Substitutions in an antibody Fv against a Mycetocola MmcQ/YjbR family DNA-binding protein

Target sequence: MSTLDHAQYAHWDAVACALPGADATYPFGPDARVFRVLGKMFGMISEARSPLWLTLKVDPVRGDLLCRDFPAITPGYHMNKRHWITVVLDESVPPDLIEDLIVEAHERAAAGLTRADRIRLAALAGED

Starting Fv sequence: VH: EVTLKESGPALVKPTQTLTLTCTFSGFPLSTQGVSVGWIRQPPGKALEWLANIRPFNSTYYNPSLKNRLTISKDTSKNQVVLTMTNMDPVDTATYYCARVYLLTFDVWGQGTMVTVSS VL: DIQMTQSPSSLSASVGDRVTITCLASEDIDDDPAWYQQKPGKAPKLLIYAADNLESGVPSRFSGSGSGTDYTLTISSLQPEDFATYYCQQYYSGPWTFGGGTKVEIK

The predicted pose of the binder on its target:
């Protein structure tokens, strides 16, 4: 990885892993670091890319607008009408926007949790 | 316990700008990410979503009202502020702020009634 | 925009009745409706999220069902405190939209 890629990886991995109930694994081999909240995928870093790719779960209409407005944002993987965007981590997308997109992705994945898992998530976040 | 309270004028004249404030109790906006939304309800009518503000200040507005709305946070006062320009009698409604948790509005303020008339 | 068509707009029922309210989305919303209860003069209260999950503290007589575009809120045995207006809401895609509401009145 380039010097840029090392810095981008360290920052965005830390942001994603700091979210309540988040973990990261390599279910598709060594080049795809997948972020999940209580088993639900919300994001992925494609480590074999330079600049790195950050793929995130997204609102379909918001994803379309982002792809239109930012050359570094493209349509991502689609499964079962779930929508994803890919952000090229080349510093052209504002960091505050990327932080909000990571939080949104986590929220969208967690929105489908069962009641039991929502209670567990709240406990992990420090809420009772 | 998290609670929210709306404040602002009860009466606004047509063409004026409405400013509404949502004040949080039970946690500080400055230390935790919070998504906050505004929803309105005309008397006897359905709920209408207006705007959200995300933890890192990105905003999302109802497209039908986009040019009239601004949402912002004032973390020093633990508040979220909505402004709506060019008010008209059809904008008469109860205005609610609400916390967004996992994409739903799980905590609501009591609402504030805003009447727009001469 | 995704339109949420709620029916009926009102209904009259007696304590103990089974009540069913429907919500039709203009496109598939992937089980992302919420249901809210609103009593006169009060803010809405979240009852159900993700089509069929009860919010904490909501009585088990409330249930949600459906998939795709067709969703239902059911009250299995109506209680006096359940006379209110009920709204569905989709949060699958912005702008977030609400149904027109169903007013449940005492017969």
């Amino acid at each position: 990885m380039s010097t840029l890629d090392h810095a981008q990886y360290a920052h965005w991995d830390a942001v994603a892993c700091a979210l309540p109930g988040a973990d990261a694994t390599y279910p598709f081999g060594p080049d795809a670091r997948v972020f999940r909240v209580l088993g639900k995928m919300f994001g992925m870093i494609s480590e074999a890319r330079s600049p790195l790719w950050l793929t995130l779960k997204v609102d379909p209409v918001r994803g379309d607008l982002l792809c239109r407005d930012f050359p570094a944002i493209t349509p991502g993987y689609h499964m079962n009408k779930r929508h994803w965007i890919t952000v090229v981590l080349d510093e052209s997308v504002p960091p505050d926007l990327i932080e909000d997109l990571i939080v949104e992705a986590h929220e969208r994945a967690a929105a489908g949790l069962t009641r039991a898992d929502r209670i567990r998530l709240a406990a992990l976040a420090g809420e009772d | 316990e998290v609670t929210l309270k709306e404040s602002g004028p009860a009466l606004v004249k047509p063409t004026q700008t409405l400013t509404l404030t949502c004040t949080f109790s039970g946690f500080p906006l400055s230390t935790q990410g919070v998504s906050v939304g505004w929803i309105r309800q005309p008397p006897g009518k359905a709920l209408e979503w207006l705007a959200n503000i995300r933890p890192f200040n990105s905003t999302y507005y109802n497209p039908s009202l986009k040019n009239r709305l601004t949402i912002s946070k004032d973390t020093s006062k633990n508040q979220v502020v909505l402004t709506m320009t060019n008010m008209d009698p059809v904008d008469t409604a109860t205005y609610y702020c609400a916390r967004v948790y996992l994409l739903t509005f799980d905590v609501w303020g009591q609402g504030t009634m805003v009447t727009v008339s001469s | 925009d995704i339109q949420m068509t709620q029916s009926p707009s009102s209904l009259s029922a007696s304590v103990g009745d089974r009540v069913t309210i429907t919500c039709l989305a203009s496109e598939d919303i992937d089980d992302d409706p919420a249901w809210y209860q609103q009593k006169p003069g009060k803010a809405p209260k979240l009852l159900i999220y993700a089509a069929d999950n009860l919010e904490s503290g909501v009585p088990s007589r409330f249930s949600g069902s459906g998939s795709g575009t067709d969703y239902t809120l059911t009250i299995s045995s109506l209680q006096p405190e359940d006379f209110a207006t009920y709204y569905c809401q989709q949060y699958y895609s912005g702008p977030w939209t609400f149904g027109g509401g169903t007013k449940v009145e005492i017969k």

The site combined acidic target residues (D59, D100, E104, E107), basic ones (K81, R82, R118) and a small nonpolar patch at A110 and A111. The heavy chain (HC) lay mainly along the helical stretch from D100 to A111, while the light chain (LC) reached the loops carrying D59 and K81. Binder residues are marked HC or LC and numbered sequentially along each chain; unmarked residues are the target's. All structures and outcomes here are computed predictions, plausible but unverified by experiment.

The first mutant combined HC Y101->F with LC S56->Q. The tyrosine, in CDR-H3, had grazed R118 and L121, and the serine had grazed R115. The parent sequence was predicted to be by far the better binder. The mutant could not be placed reliably on the target, a result those faint contacts did not explain.

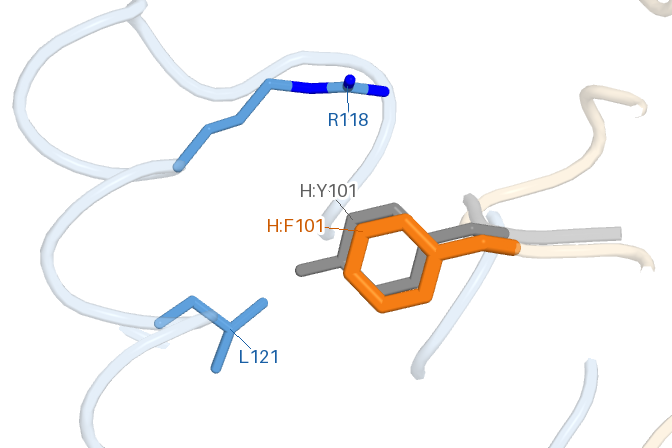
HC Y101->F near target R118 and L121, with the old side chain gray, the new one orange and target residues blue. In every panel, a dashed line is a polar contact in that particular model; only those that persist from model to model count as bonds in the text.

HC F56->K and HC L102->A replaced a CDR-H2 ring lying against E99 and D100 and a CDR-H3 leucine touching A110, A111 and R118. The pair was predicted to weaken binding greatly, and no dependable complex emerged. Lost nonpolar packing at either position may have been responsible.

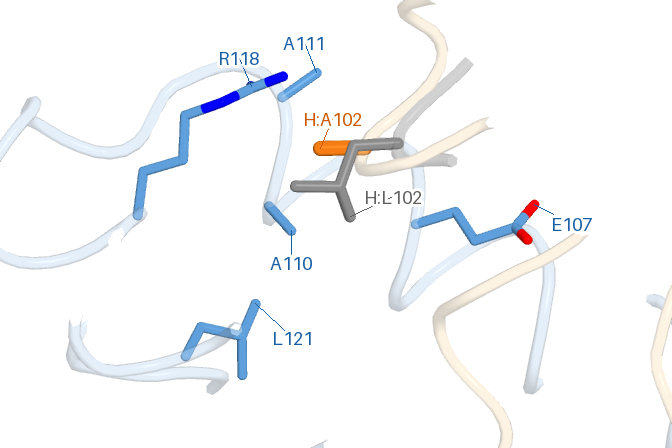
HC L102->A with target A110, A111 and R118.

HC S35->K lengthened a CDR-H1 residue that had only brushed E107. In the model, this mutant engaged the target far less strongly than the parent sequence and had no clear binding position. Although its charge complemented E107, lysine may have been too long or too costly to bury.

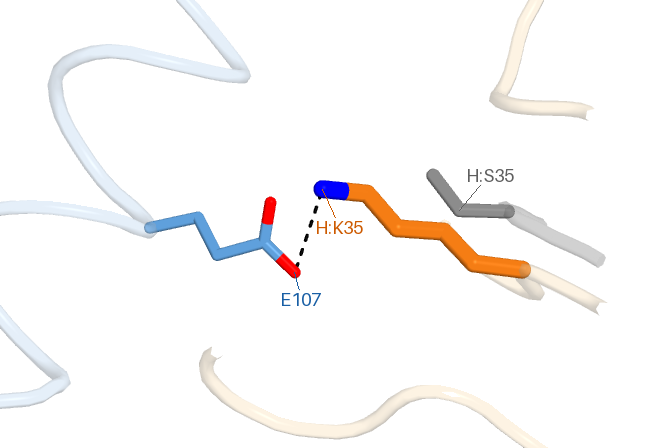
HC S35->K with target E107.

HC F56->N removed the ring from E99 and D100, while HC N57->V replaced a neighbour that skimmed D100. This mutant was expected to bind about as tightly as the parent sequence, which was retained. HC N56 hydrogen-bonded to D100, perhaps offsetting contacts that HC R54 and HC S58 lost with that residue. HC V57 made no lasting contact.

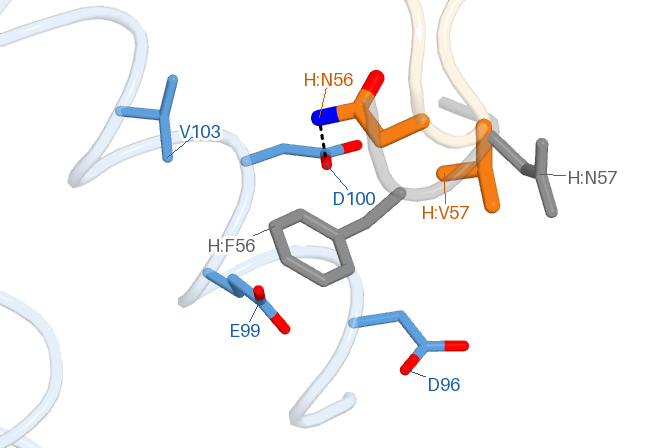
HC F56->N and HC N57->V with target E99 and D100.

HC N57->I came with LC N53->T. The heavy-chain asparagine had lightly touched D100, and the light-chain one L113, T114 and R115. The computed verdict was essentially no change, so neither was kept. HC I57 lay against D100, V103 and E104, LC T53 met R115, and HC Q32 reached L19, P20 and V103. Contacts lost by HC R54 and HC F56 may have cancelled these gains.

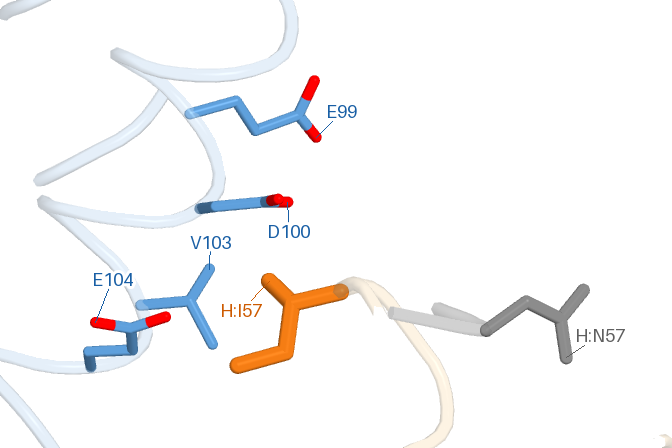
HC N57->I with target D100, V103 and E104, the old binder superimposed on the new pose.

HC F56->G, made alone, stripped the side chain from a residue that had rested on E99 and D100 and bonded to D100 through its backbone. The parent sequence remained the better predicted binder. Glycine hardly reached D100, suggesting that nothing replaced the lost contacts.

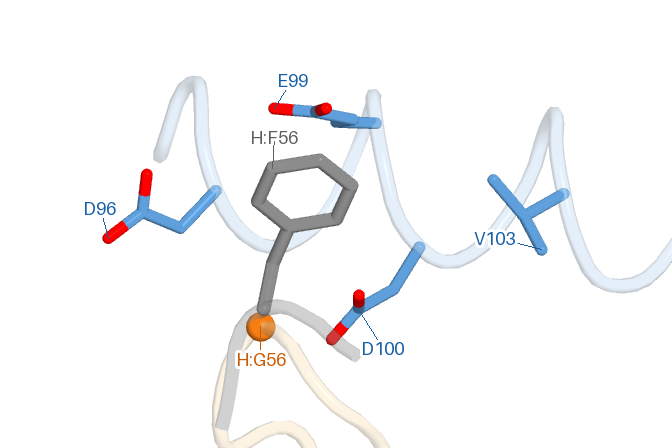
HC F56->G with target D96, E99, D100 and V103.

HC L103->W and LC S93->R enlarged two interface residues. The leucine had nestled against E107, R108 and A111, while the CDR-L3 serine had hydrogen-bonded to D59 and touched P60. Together the substitutions were predicted to weaken binding sharply. No reliable complex formed, possibly because one or both side chains lacked room.

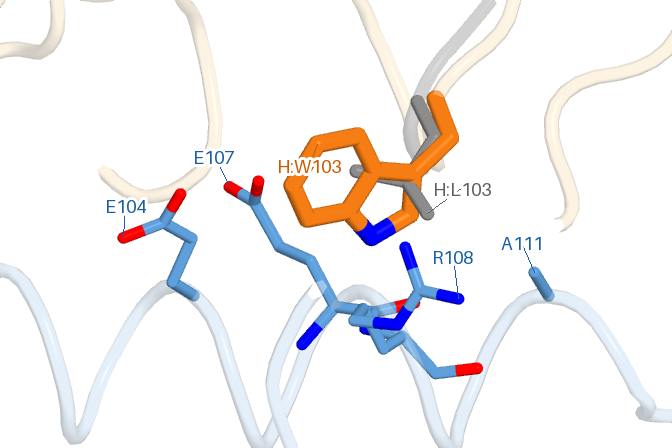
HC L103->W with target E107, R108 and A111.

HC R99->W altered a CDR-H3 residue with no persistent target contact. The modelled mutant engaged the target less strongly than the parent sequence. Tryptophan made no stable contact either, so the cause may have been indirect, through loop shape or charge.

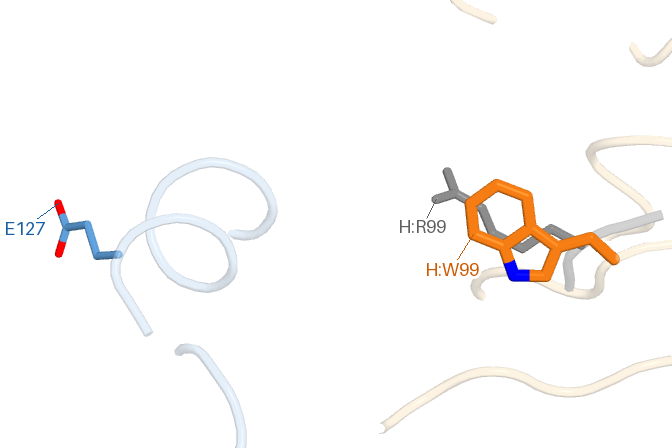
HC R99->W with target E127.

LC Y49->W was paired with LC S93->N. The framework tyrosine had lain against R118 and hydrogen-bonded to it, and the serine had met D59 and P60. This mutant was expected to bind far less tightly than the parent sequence and could not be positioned with confidence. Both substitutions traded a bonding hydroxyl for extra bulk, and either may have hurt.

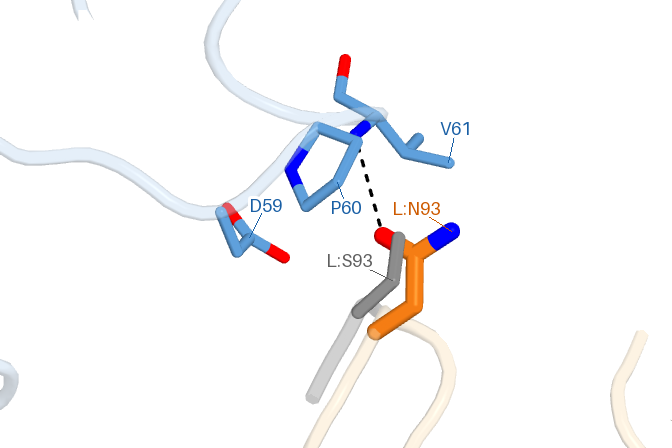
LC S93->N with target D59, P60 and V61.

HC Y60->F took the hydroxyl off a CDR-H2 ring that had just reached V61. The predicted verdict was improvement, and this mutant became the parent sequence. The ring now rested against D59 and R62, and the backbone of HC L103 gained a hydrogen bond to E107. Without its hydroxyl, the ring could probably settle closer.

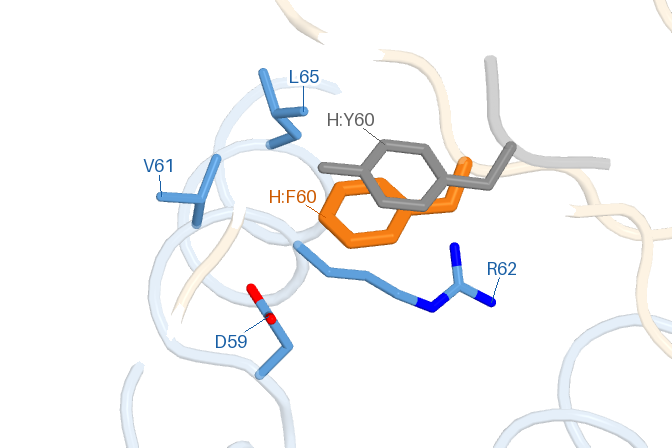
HC Y60->F with target D59, V61 and R62.

LC Y49->R and LC G94->P replaced the tyrosine on R118 and a CDR-L3 glycine whose backbone bonded to D59. The parent sequence was predicted to bind far better, and the mutant yielded no trustworthy complex. Arginine may have been repelled by R118, while proline lacks the backbone NH that probably served D59.

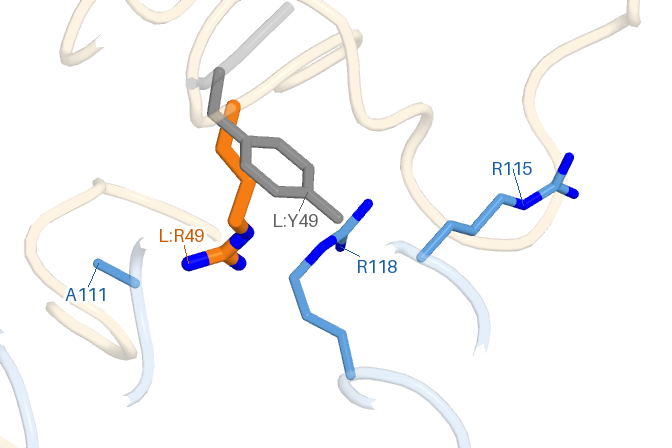
LC Y49->R with target A111, R115 and R118.

HC N57->I returned, now with LC G94->Y. In this parent sequence, the old residues made backbone hydrogen bonds to D100 and D59, respectively. The pair was predicted to strengthen binding and was carried forward. Both bonds survived, HC I57 settled against D96 and L97, and LC Y94 covered D59, which HC F60 released. Added packing probably helped, as may the loss of a close approach between the positive charges of HC K66 and target R68. Neither substitution could be credited alone.

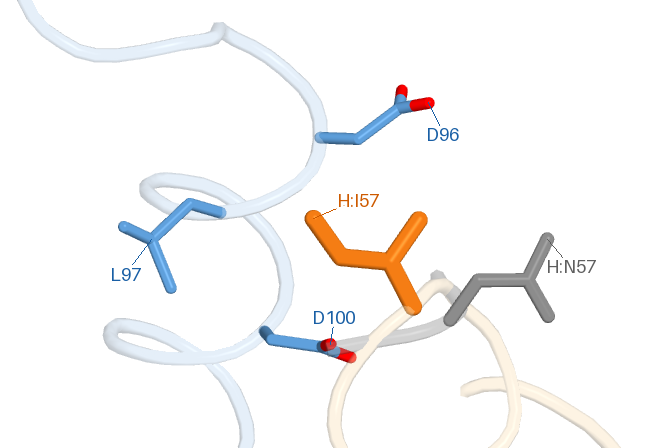
HC N57->I with target D96, L97 and D100.

HC G33->L enlarged a CDR-H1 glycine that had brushed V103 and E107, while LC Y94->A removed the ring from D59. As modelled, this mutant engaged the target much less strongly than the parent sequence. HC L33 reached P20, L121, A125 and E127, but LC A94 kept only the backbone bond, and HC F56 let go of E99 and D100. The lost ring, a shifted heavy chain or both may have outweighed the new contacts.

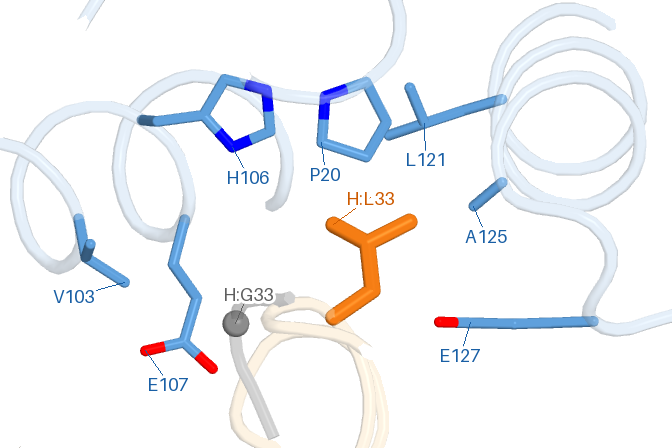
HC G33->L with target P20, L121, A125 and E127.

HC S35->Q was combined with HC F56->G. The serine had no lasting target contact in this parent sequence, and the phenylalanine still lay on E99 and D100. This mutant was expected to bind far more tightly and became the parent sequence. HC Q35 hydrogen-bonded to E107, LC D30 gained packing against R82, and HC G56 only grazed D100. Since HC F56->G alone had fared worse, glutamine was the likelier source of the gain, though it was never tested alone and the background had changed.

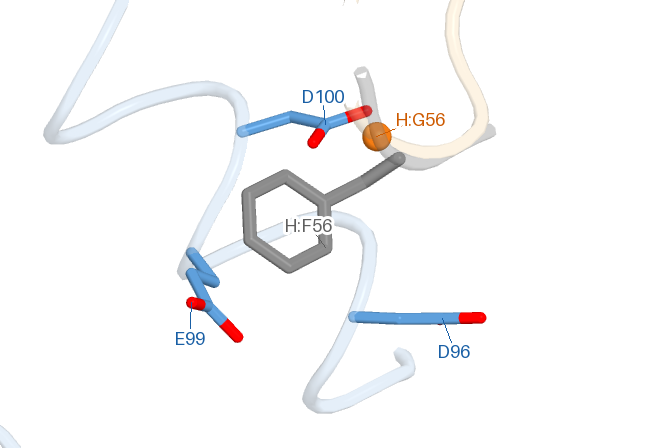
HC F56->G with target D96, E99 and D100.

The best design overall carried HC S35->Q, HC F56->G, HC N57->I, HC Y60->F and LC G94->Y. It was predicted to bind far better than the starting Fv, with a confidently modelled interface.

Final sequence: VH: EVTLKESGPALVKPTQTLTLTCTFSGFPLSTQGVQVGWIRQPPGKALEWLANIRPGISTFYNPSLKNRLTISKDTSKNQVVLTMTNMDPVDTATYYCARVYLLTFDVWGQGTMVTVSS VL: DIQMTQSPSSLSASVGDRVTITCLASEDIDDDPAWYQQKPGKAPKLLIYAADNLESGVPSRFSGSGSGTDYTLTISSLQPEDFATYYCQQYYSYPWTFGGGTKVEIK

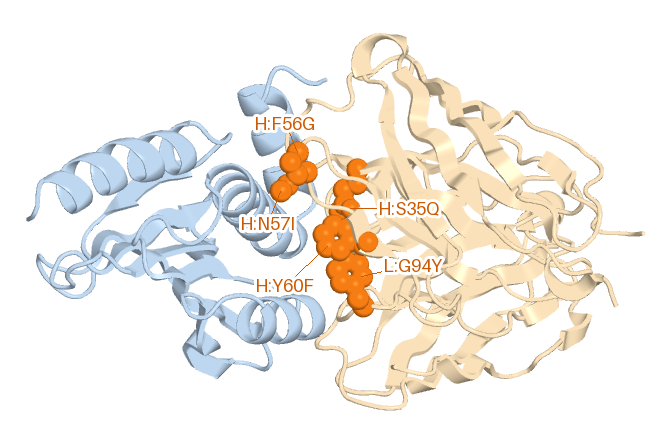
The final complex, with the target pale blue, the binder pale orange and side chains that differ from the start as orange spheres.

For this target, the predictions favored hydrogen bonds and complementary charges around a compact nonpolar centre. On the acidic helix, that meant a positive HC R54 for E104 and E107, a neutral amide at HC 35 for E107, and a hydroxyl at HC 58 for D100. Leucines at HC 102 and HC 103 covered the patch around A111. Acidic LC D28, LC D30 and LC D32 answered K81 and R82. Further packing came from HC I57 on L97 and from aromatic rings: HC F60 on R62, LC Y49 on R118, LC Y92 on P60 and LC Y94 on D59.

The predictions argued against lysine at HC 35, tryptophan at HC 99 and glycine at HC 56 without supporting changes. Less certainly, because the evidence came from paired substitutions, they also disfavored resizing the CDR-H3 leucines, replacing HC Y101 or LC Y49, enlarging HC G33 or LC S93, and putting proline or alanine at LC 94.